# Mutating a nanobody against an AraC family protein

The target is an AraC family helix-turn-helix regulatory protein from Gammaproteobacteria, possibly a single domain of it.

Target sequence: MPPYIDEITDLVRKQIAYLLHQGEPTIEQLAERLNYSRRTLQRRLTEAGTNFRKELNIVRYELAKSYLKDPRLQIVEIALLLGYAEHSPFTRAYKEWSGKTPQQAREEMNN

Starting nanobody, numbered sequentially along the chain: DVQLQASGGGSVQAGGSLRLSCVASQNVSSFFELGWYRQVPGSQRERVALIEGRRISYAGSVEGRFTISRDNAKNSIYLQMNNLKPEDSAVYYCRAISLRTYWGQGTQVTVSS

The two are predicted to dock like this:
């Protein structure tokens, strides 16, 4: 029997990635795009063992790694592309996720 | 695309030990989350152990008996299972999370009393 891919989280992550192009997404915006009420979306995520904040952080981390490969993007610019108002919250989050600062991660990608 | 290959299952008597392995086709240090789940027929998969960044967590039923670890050089994660009980019998799956969720095919663990 093949492994089960979680369809709701796959859909949610794709929509979050889209919404980040327009600023920091809200759960209301995500629910609207998926044709759910907020309550229904929260329930479906809970049943999948996750929540909106976790899914947002997953997408932010993956996009951050992609953006860090481009040396022309300053760390503050990457933070803004990921929907942070300032670079400090991004630096703290990235360090929590990866164990290193965005600058350290960029330096390791170049070696 | 990410491929996960789980192995190390088998049959043991209660009180025994097994070590599960999961080899990824990509660098395991790059995933947001790595973990082990298990499933008995007719039930949903349940969390056994997770690595999320620097945090490790366990289901209460296995805490103190199971240890998850990661070997970045071998692109692998492991689940050391000690003091096994019949209720630990299940198919064990590794899981990796990046932009998508990836599952291994599973490895059967059978613990006889």
């Amino acid at each position: 029997m093949p492994p089960y891919i979680d369809e709701i989280t796959d859909l949610v992550r794709k929509q979050i990635a889209y919404l980040l192009h327009q600023g920091e997404p809200t759960i209301e915006q995500l629910a609207e795009r998926l044709n759910y009420s907020r309550r229904t979306l929260q329930r479906r995520l809970t049943e999948a063992g996750t929540n909106f904040r976790k899914e947002l952080n997953i997408v932010r981390y993956e996009l951050a790694k992609s953006y860090l490969k481009d040396p022309r993007l300053q760390i503050v610019e990457i933070a803004l592309l990921l929907g942070y108002a300032e670079h400090s919250p991004f630096t703290r989050a990235y360090k929590e996720w990866s164990g290193k600062t965005p600058q350290q991660a960029r330096e390791e990608m170049n070696n | 695309d990410v491929q996960l290959q789980a192995s190390g299952g088998g049959s043991v008597q209660a009180g025994g030990s097994l070590r599960l392995s999961c080899v990824a086709s990509q660098n395991v240090s790059s995933f947001f989350e790595l973990g082990w789940y298990r499933q008995v027929p007719g039930s949903q998969r349940e969390r056994v152990a997770l690595i999320e960044g620097r945090r490790i967590s366990y289901a209460g039923s296995v805490e103190g008996r199971f240890t998850i670890s990661r070997d970045n050089a071998k692109n692998s994660i492991y689940l050391q299972m000690n003091n096994l009980k019949p209720e630990d019998s299940a198919v064990y799956y590794c899981r990796a999370i990046s932009l998508r969720t990836y599952w291994g095919q599973g490895t059967q663990v059978t613990v006889s009393s």

All structures and binding outcomes here are computational predictions, and none has been measured.

## R to Q at position 54

True or false: with R to Q at position 54, the nanobody binds about as well as the starting design? False; it is predicted to bind better.

In the binder's CDR2 loop, R54 only grazes target K95, E96 and G99, whereas Q54 rests against G99. A shorter, neutral side chain may fit more easily here. This candidate becomes the parent, the design on which the next mutation is made.

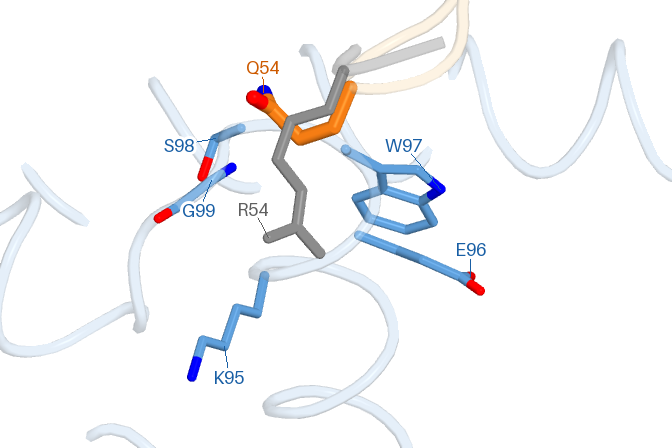
R to Q at position 54, with the old side chain gray, the new one orange and target K95 through G99 blue. These views use one predicted model apiece and draw its polar contacts as dashes; only those that persist from model to model count as bonds in the text.

## G to L at position 53

Does the binder attach better after G to L at position 53? No, predicted binding is about as before.

This CDR2 glycine skims target E96 and W97. Leucine leans on target Y61 and W97, but binder F32 loses its packing with W97, and binder Q54 with target G99. The gains and losses may cancel, and the parent stays.

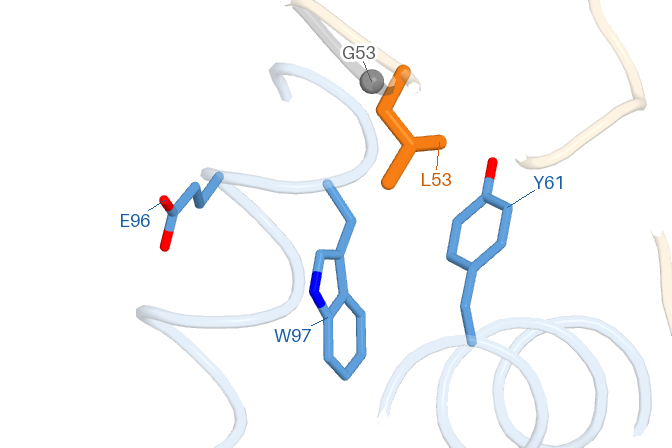
G to L at position 53, with target Y61, E96 and W97.

## R to K at position 100

Is R to K at position 100 better, worse or the same for binding? About the same, by prediction.

In these models either CDR3 side chain only brushes target D10 and R13, and both are positively charged. The parent keeps R100.

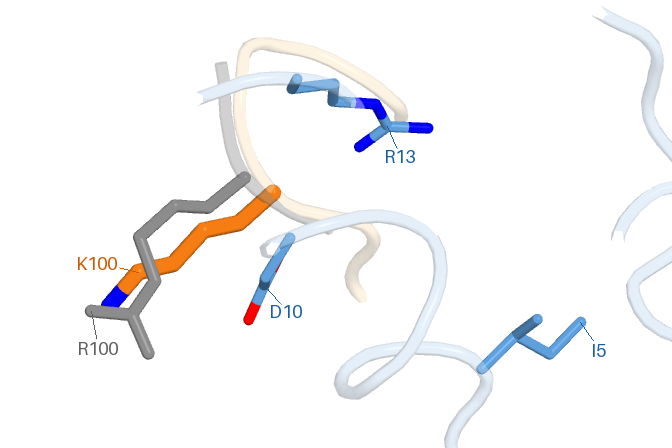
R to K at position 100, with target I5, D10 and R13.

## L to F at position 99

Does L to F at position 99 disrupt association with the target? No, it is predicted to promote it.

In CDR3, L99 lies against target V59 and E62 and makes a backbone hydrogen bond to target R13. F99 keeps all this and also packs against target R13, K14 and A17. Nearby, binder R100 gains a salt bridge to target D10, while binder S98 loses its packing with target E62. The larger ring probably covers more nonpolar surface, including the hydrocarbon stems of arginine and lysine. F99 is carried forward.

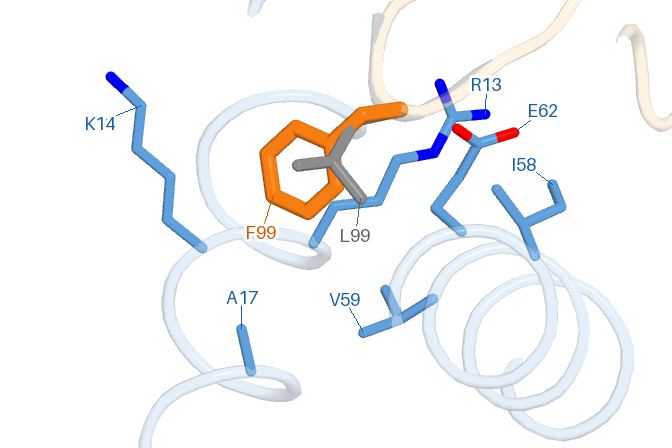
L to F at position 99, with target R13, K14, A17, V59 and E62.

## G to F at position 53

Would G to F at position 53 compromise the binder's hold? Yes, the modelled hold weakens.

F53 settles against target W97, which glycine hardly reaches, but binder F32 loses its own packing there. Leucine causes that loss too, without a net penalty, perhaps because it also engages target Y61. Glycine stays.

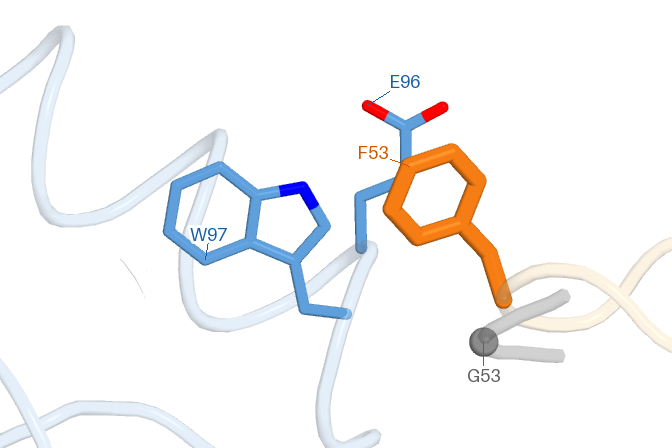
G to F at position 53, with target E96 and W97.

## F to L at position 32, G to N at 53, R to I at 55

True or false: a candidate with F to L at position 32, G to N at position 53 and R to I at position 55 matches the parent? False; its predicted binding is far worse.

In CDR1, F32 sits against target N57, I58, Y61 and W97, and leucine gives up N57. Binder N53 remains marginal, and neither R55 nor I55 makes a lasting contact. Binder Q54 shifts from target G99 to S98 and the W97 backbone. Losing the aromatic ring may matter, but the mutations cannot be separated, and none is kept.

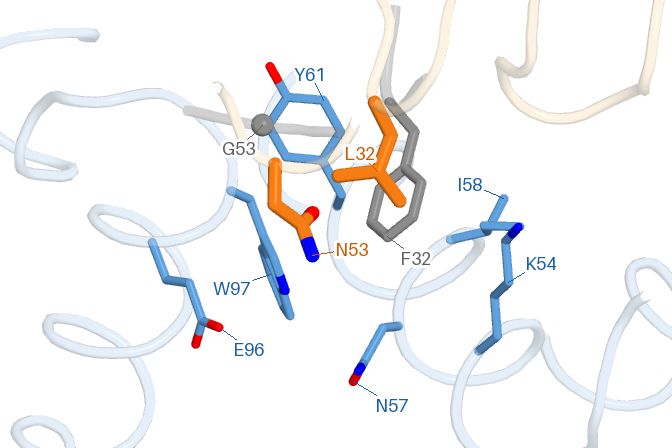
F to L at position 32 and G to N at position 53, with target N57, I58, Y61 and W97.

## F to I at position 31, F to W at 32, G to Y at 53

Does attachment improve with F to I at position 31, F to W at position 32 and G to Y at position 53? No, this candidate is expected to attach less well.

Binder I31, like F31, only skims the target, W32 keeps the partners of F32, and Y53 meets target W97. Binder S30 adds a backbone hydrogen bond to target Y61, and binder Q54 trades target G99 for S98. These contacts do not readily explain the decline. The parent stands.

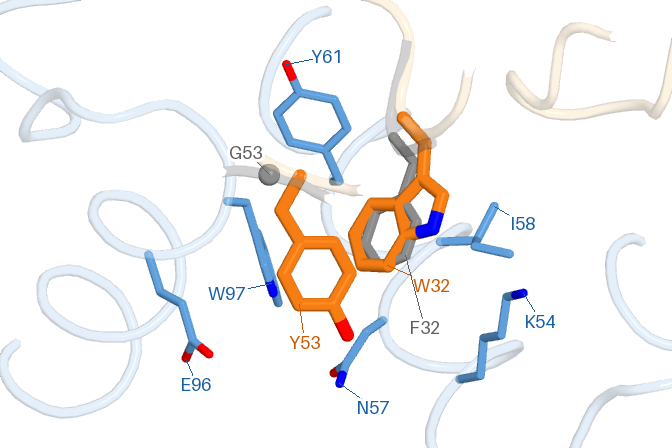
F to W at position 32 and G to Y at position 53, with target N57, I58, Y61 and W97.

## S to G at position 30

Is a candidate with S to G at position 30 better, worse or the same as the parent? Its computed binding is much the same.

This CDR1 residue hydrogen-bonds to target K65 through its backbone, which glycine can do too. The serine side chain seems to add little, though the parent retains it.

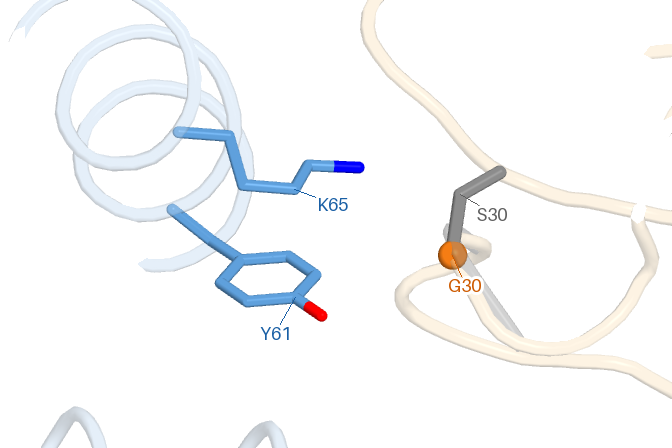
S to G at position 30, with target Y61 and K65.

## S to D at position 30, F to A at 31, R to H at 95

Do S to D at position 30, F to A at position 31 and R to H at position 95 disrupt association? No, together they are predicted to strengthen it.

Binder D30 keeps the backbone bond to target K65, adds another to target Y61, and both packs and forms a salt bridge with K65. Binder A31 grazes Y61, as F31 does. In CDR3, R95 holds a positive charge near target K54, while H95 has no stable contact. Added attraction and reduced repulsion could both contribute. All three mutations join the parent.

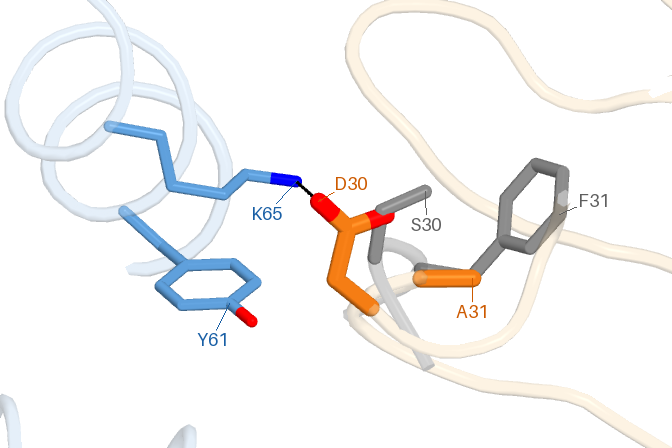
S to D at position 30 and F to A at position 31, with target Y61 and K65.

## S to R at position 98

Would S to R at position 98 loosen the binder's hold? Unlikely; the prediction is a tighter hold.

In CDR3, S98 lightly touches target R13, I58 and E62. R98 comes close to target K65, a normally unfavorable pairing of like charges, while binder framework residue W103 gains packing with target Y4. The arginine's own contacts do not explain the improvement. R98 is carried forward.

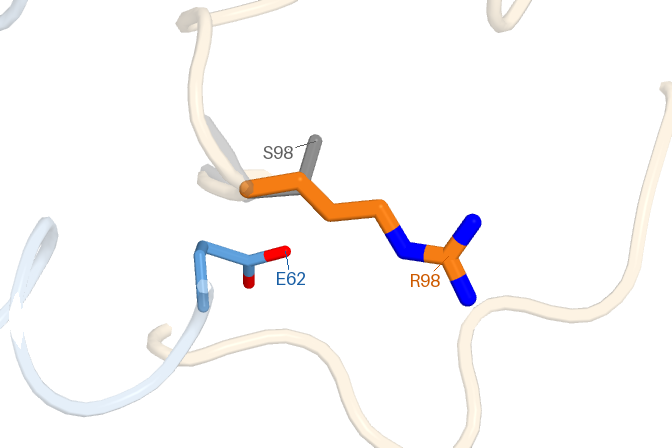
S to R at position 98, with target E62.

## F to S at position 32

True or false: F to S at position 32 leaves binding about equal? False; modelled binding is far worse.

Binder F32 nestles among target K54, N57, I58, Y61 and W97, whereas serine scarcely reaches target I58, Y61 and E62. A small polar side chain presumably leaves this largely hydrophobic patch unfilled. F32 stays.

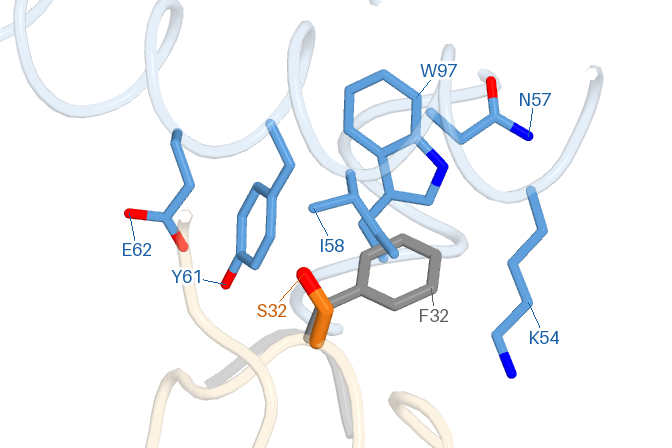
F to S at position 32, with target K54, N57, I58, Y61 and W97.

## Q to E at position 54, F to I at 99, R to N at 100

Does the binder attach better with Q to E at position 54, F to I at position 99 and R to N at position 100? No, predicted attachment is much weaker.

Binder E54 still rests on target G99. Binder I99 keeps the backbone bond to target R13 and the packing with E62, but no longer packs against R13, K14 or V59. Binder N100 lacks the salt bridge to target D10, and binder W103 loses its packing with target Y4. The CDR3 losses are plausible causes, though no mutation is isolated. The parent is unchanged.

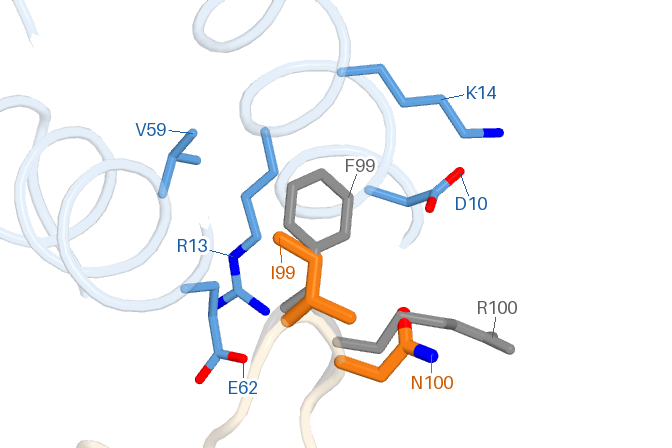
F to I at position 99 and R to N at position 100, with target D10, R13, K14, V59 and E62.

## G to R at position 53, R to Y at 55, F to Y at 99

Is binding better, worse or the same with G to R at position 53, R to Y at position 55 and F to Y at position 99? Far worse, according to the prediction.

Binder R53 gains packing with target Y61 and W97 and a hydrogen bond to the W97 backbone, but binder F32 loses W97. Binder Q54 swaps target G99 for the E96 backbone. Binder Y55 forfeits the salt bridge that R55 makes to target E96 in this parent. Binder Y99 adds a bond to the target R13 backbone but loses packing with K14. No single mutation can be blamed, and all are dropped.

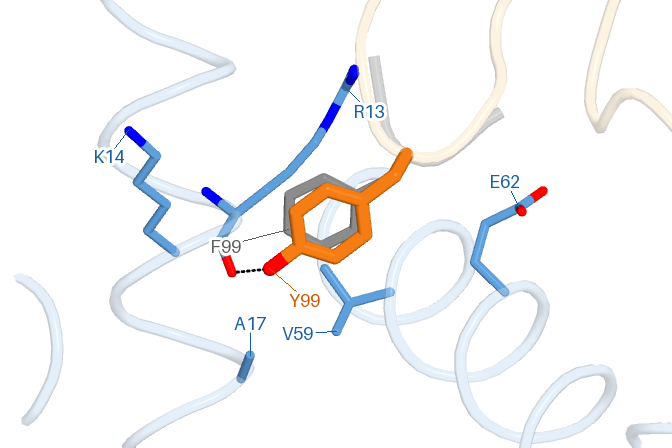
F to Y at position 99, with target R13, K14, A17, V59 and E62.

## E to D at position 33

Does E to D at position 33 disrupt association? Yes, the predicted disruption is severe.

In CDR1, E33 forms a salt bridge with target K54. Aspartate has the same charge but is one carbon shorter, so reach may matter. That remains a guess, because this candidate cannot be placed reliably on the target. E33 stays.

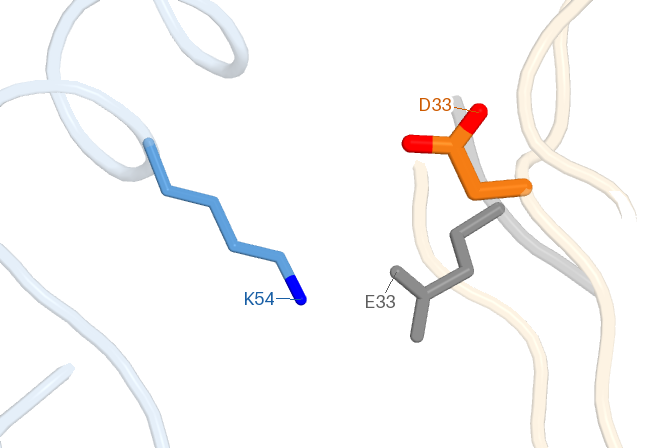
E to D at position 33, laid onto the parent's pose, with target K54.

## F to D at position 99

Would F to D at position 99 compromise the hold? Yes, it is expected to weaken it greatly.

Binder D99 only brushes target R13 and E62, losing the ring's packing and the backbone hydrogen bond. Binder W103 also stops packing against target Y4. A short acid probably cannot cover this surface and may be repelled by E62. The parent keeps F99.

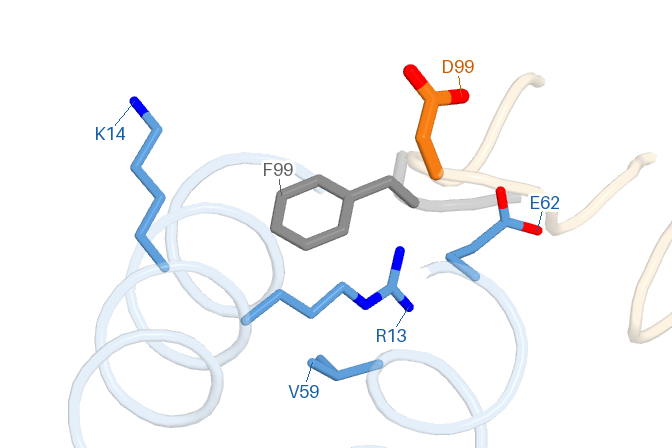
F to D at position 99, with target R13, K14, V59 and E62.

## D to S at position 30

True or false: D to S at position 30 makes little difference? False; computed binding is worse.

Serine still hydrogen-bonds to target K65, but loses the salt bridge and packing there, along with the backbone bond to target Y61. This reversal isolates one of three mutations made together and suggests that the aspartate contributes in its own right. D30 stays.

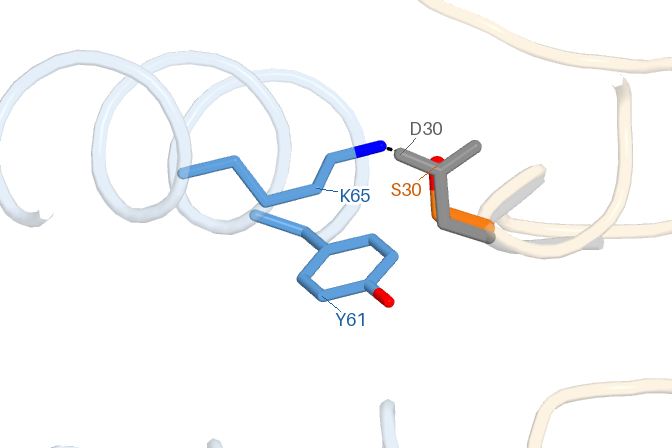
D to S at position 30, with target Y61 and K65.

## A to Q at position 31

Does the binder attach better after A to Q at position 31? No, it is predicted to attach far less well.

Binder A31 makes only glancing contact with target Y61, and the glutamine candidate yields no trustworthy model of the complex, so contacts offer no explanation. Size alone is doubtful, since earlier parents accommodate phenylalanine here. A31 stays.

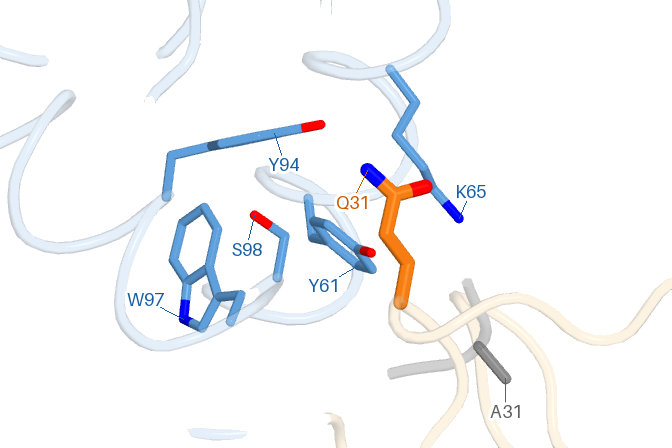
A to Q at position 31, laid onto the parent's pose, with target Y61, K65, Y94, W97 and S98.

## The final design

The best design carries S to D at position 30, F to A at 31, R to Q at 54, R to H at 95, S to R at 98 and L to F at 99. It is predicted to bind far better than the starting nanobody, with a confidently modelled interface.

Final sequence: DVQLQASGGGSVQAGGSLRLSCVASQNVSDAFELGWYRQVPGSQRERVALIEGQRISYAGSVEGRFTISRDNAKNSIYLQMNNLKPEDSAVYYCHAIRFRTYWGQGTQVTVSS

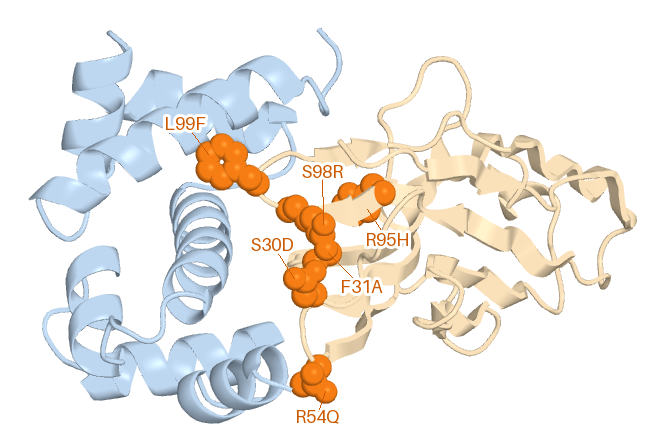
The final complex, with the target pale blue, the binder pale orange and the side chains that differ from the start as orange spheres.

## What this target wants from a binder

The predictions favor two aromatic anchors on the binder: F32 against target N57, I58, Y61 and W97, and F99 across target R13, K14, V59 and E62. Serine at the first or aspartate at the second is very costly.

Around these anchors, they favor complementary charges: binder D30 for target K65, and binder E33, with its full glutamate length, for target K54. Binder R55 and R100 pair with target E96 and D10, though neither salt bridge is tested alone, and lysine serves about equally at position 100 in an early parent. Glutamine is preferred to arginine at binder position 54, and arginine to serine at 98, the latter for unclear reasons.

The predictions argue against glutamine at binder position 31 and give no reason to replace glycine at 53. Bulkier residues there make new contacts, but often at the expense of their neighbors, so a mutation is best judged by what the whole interface gains and loses.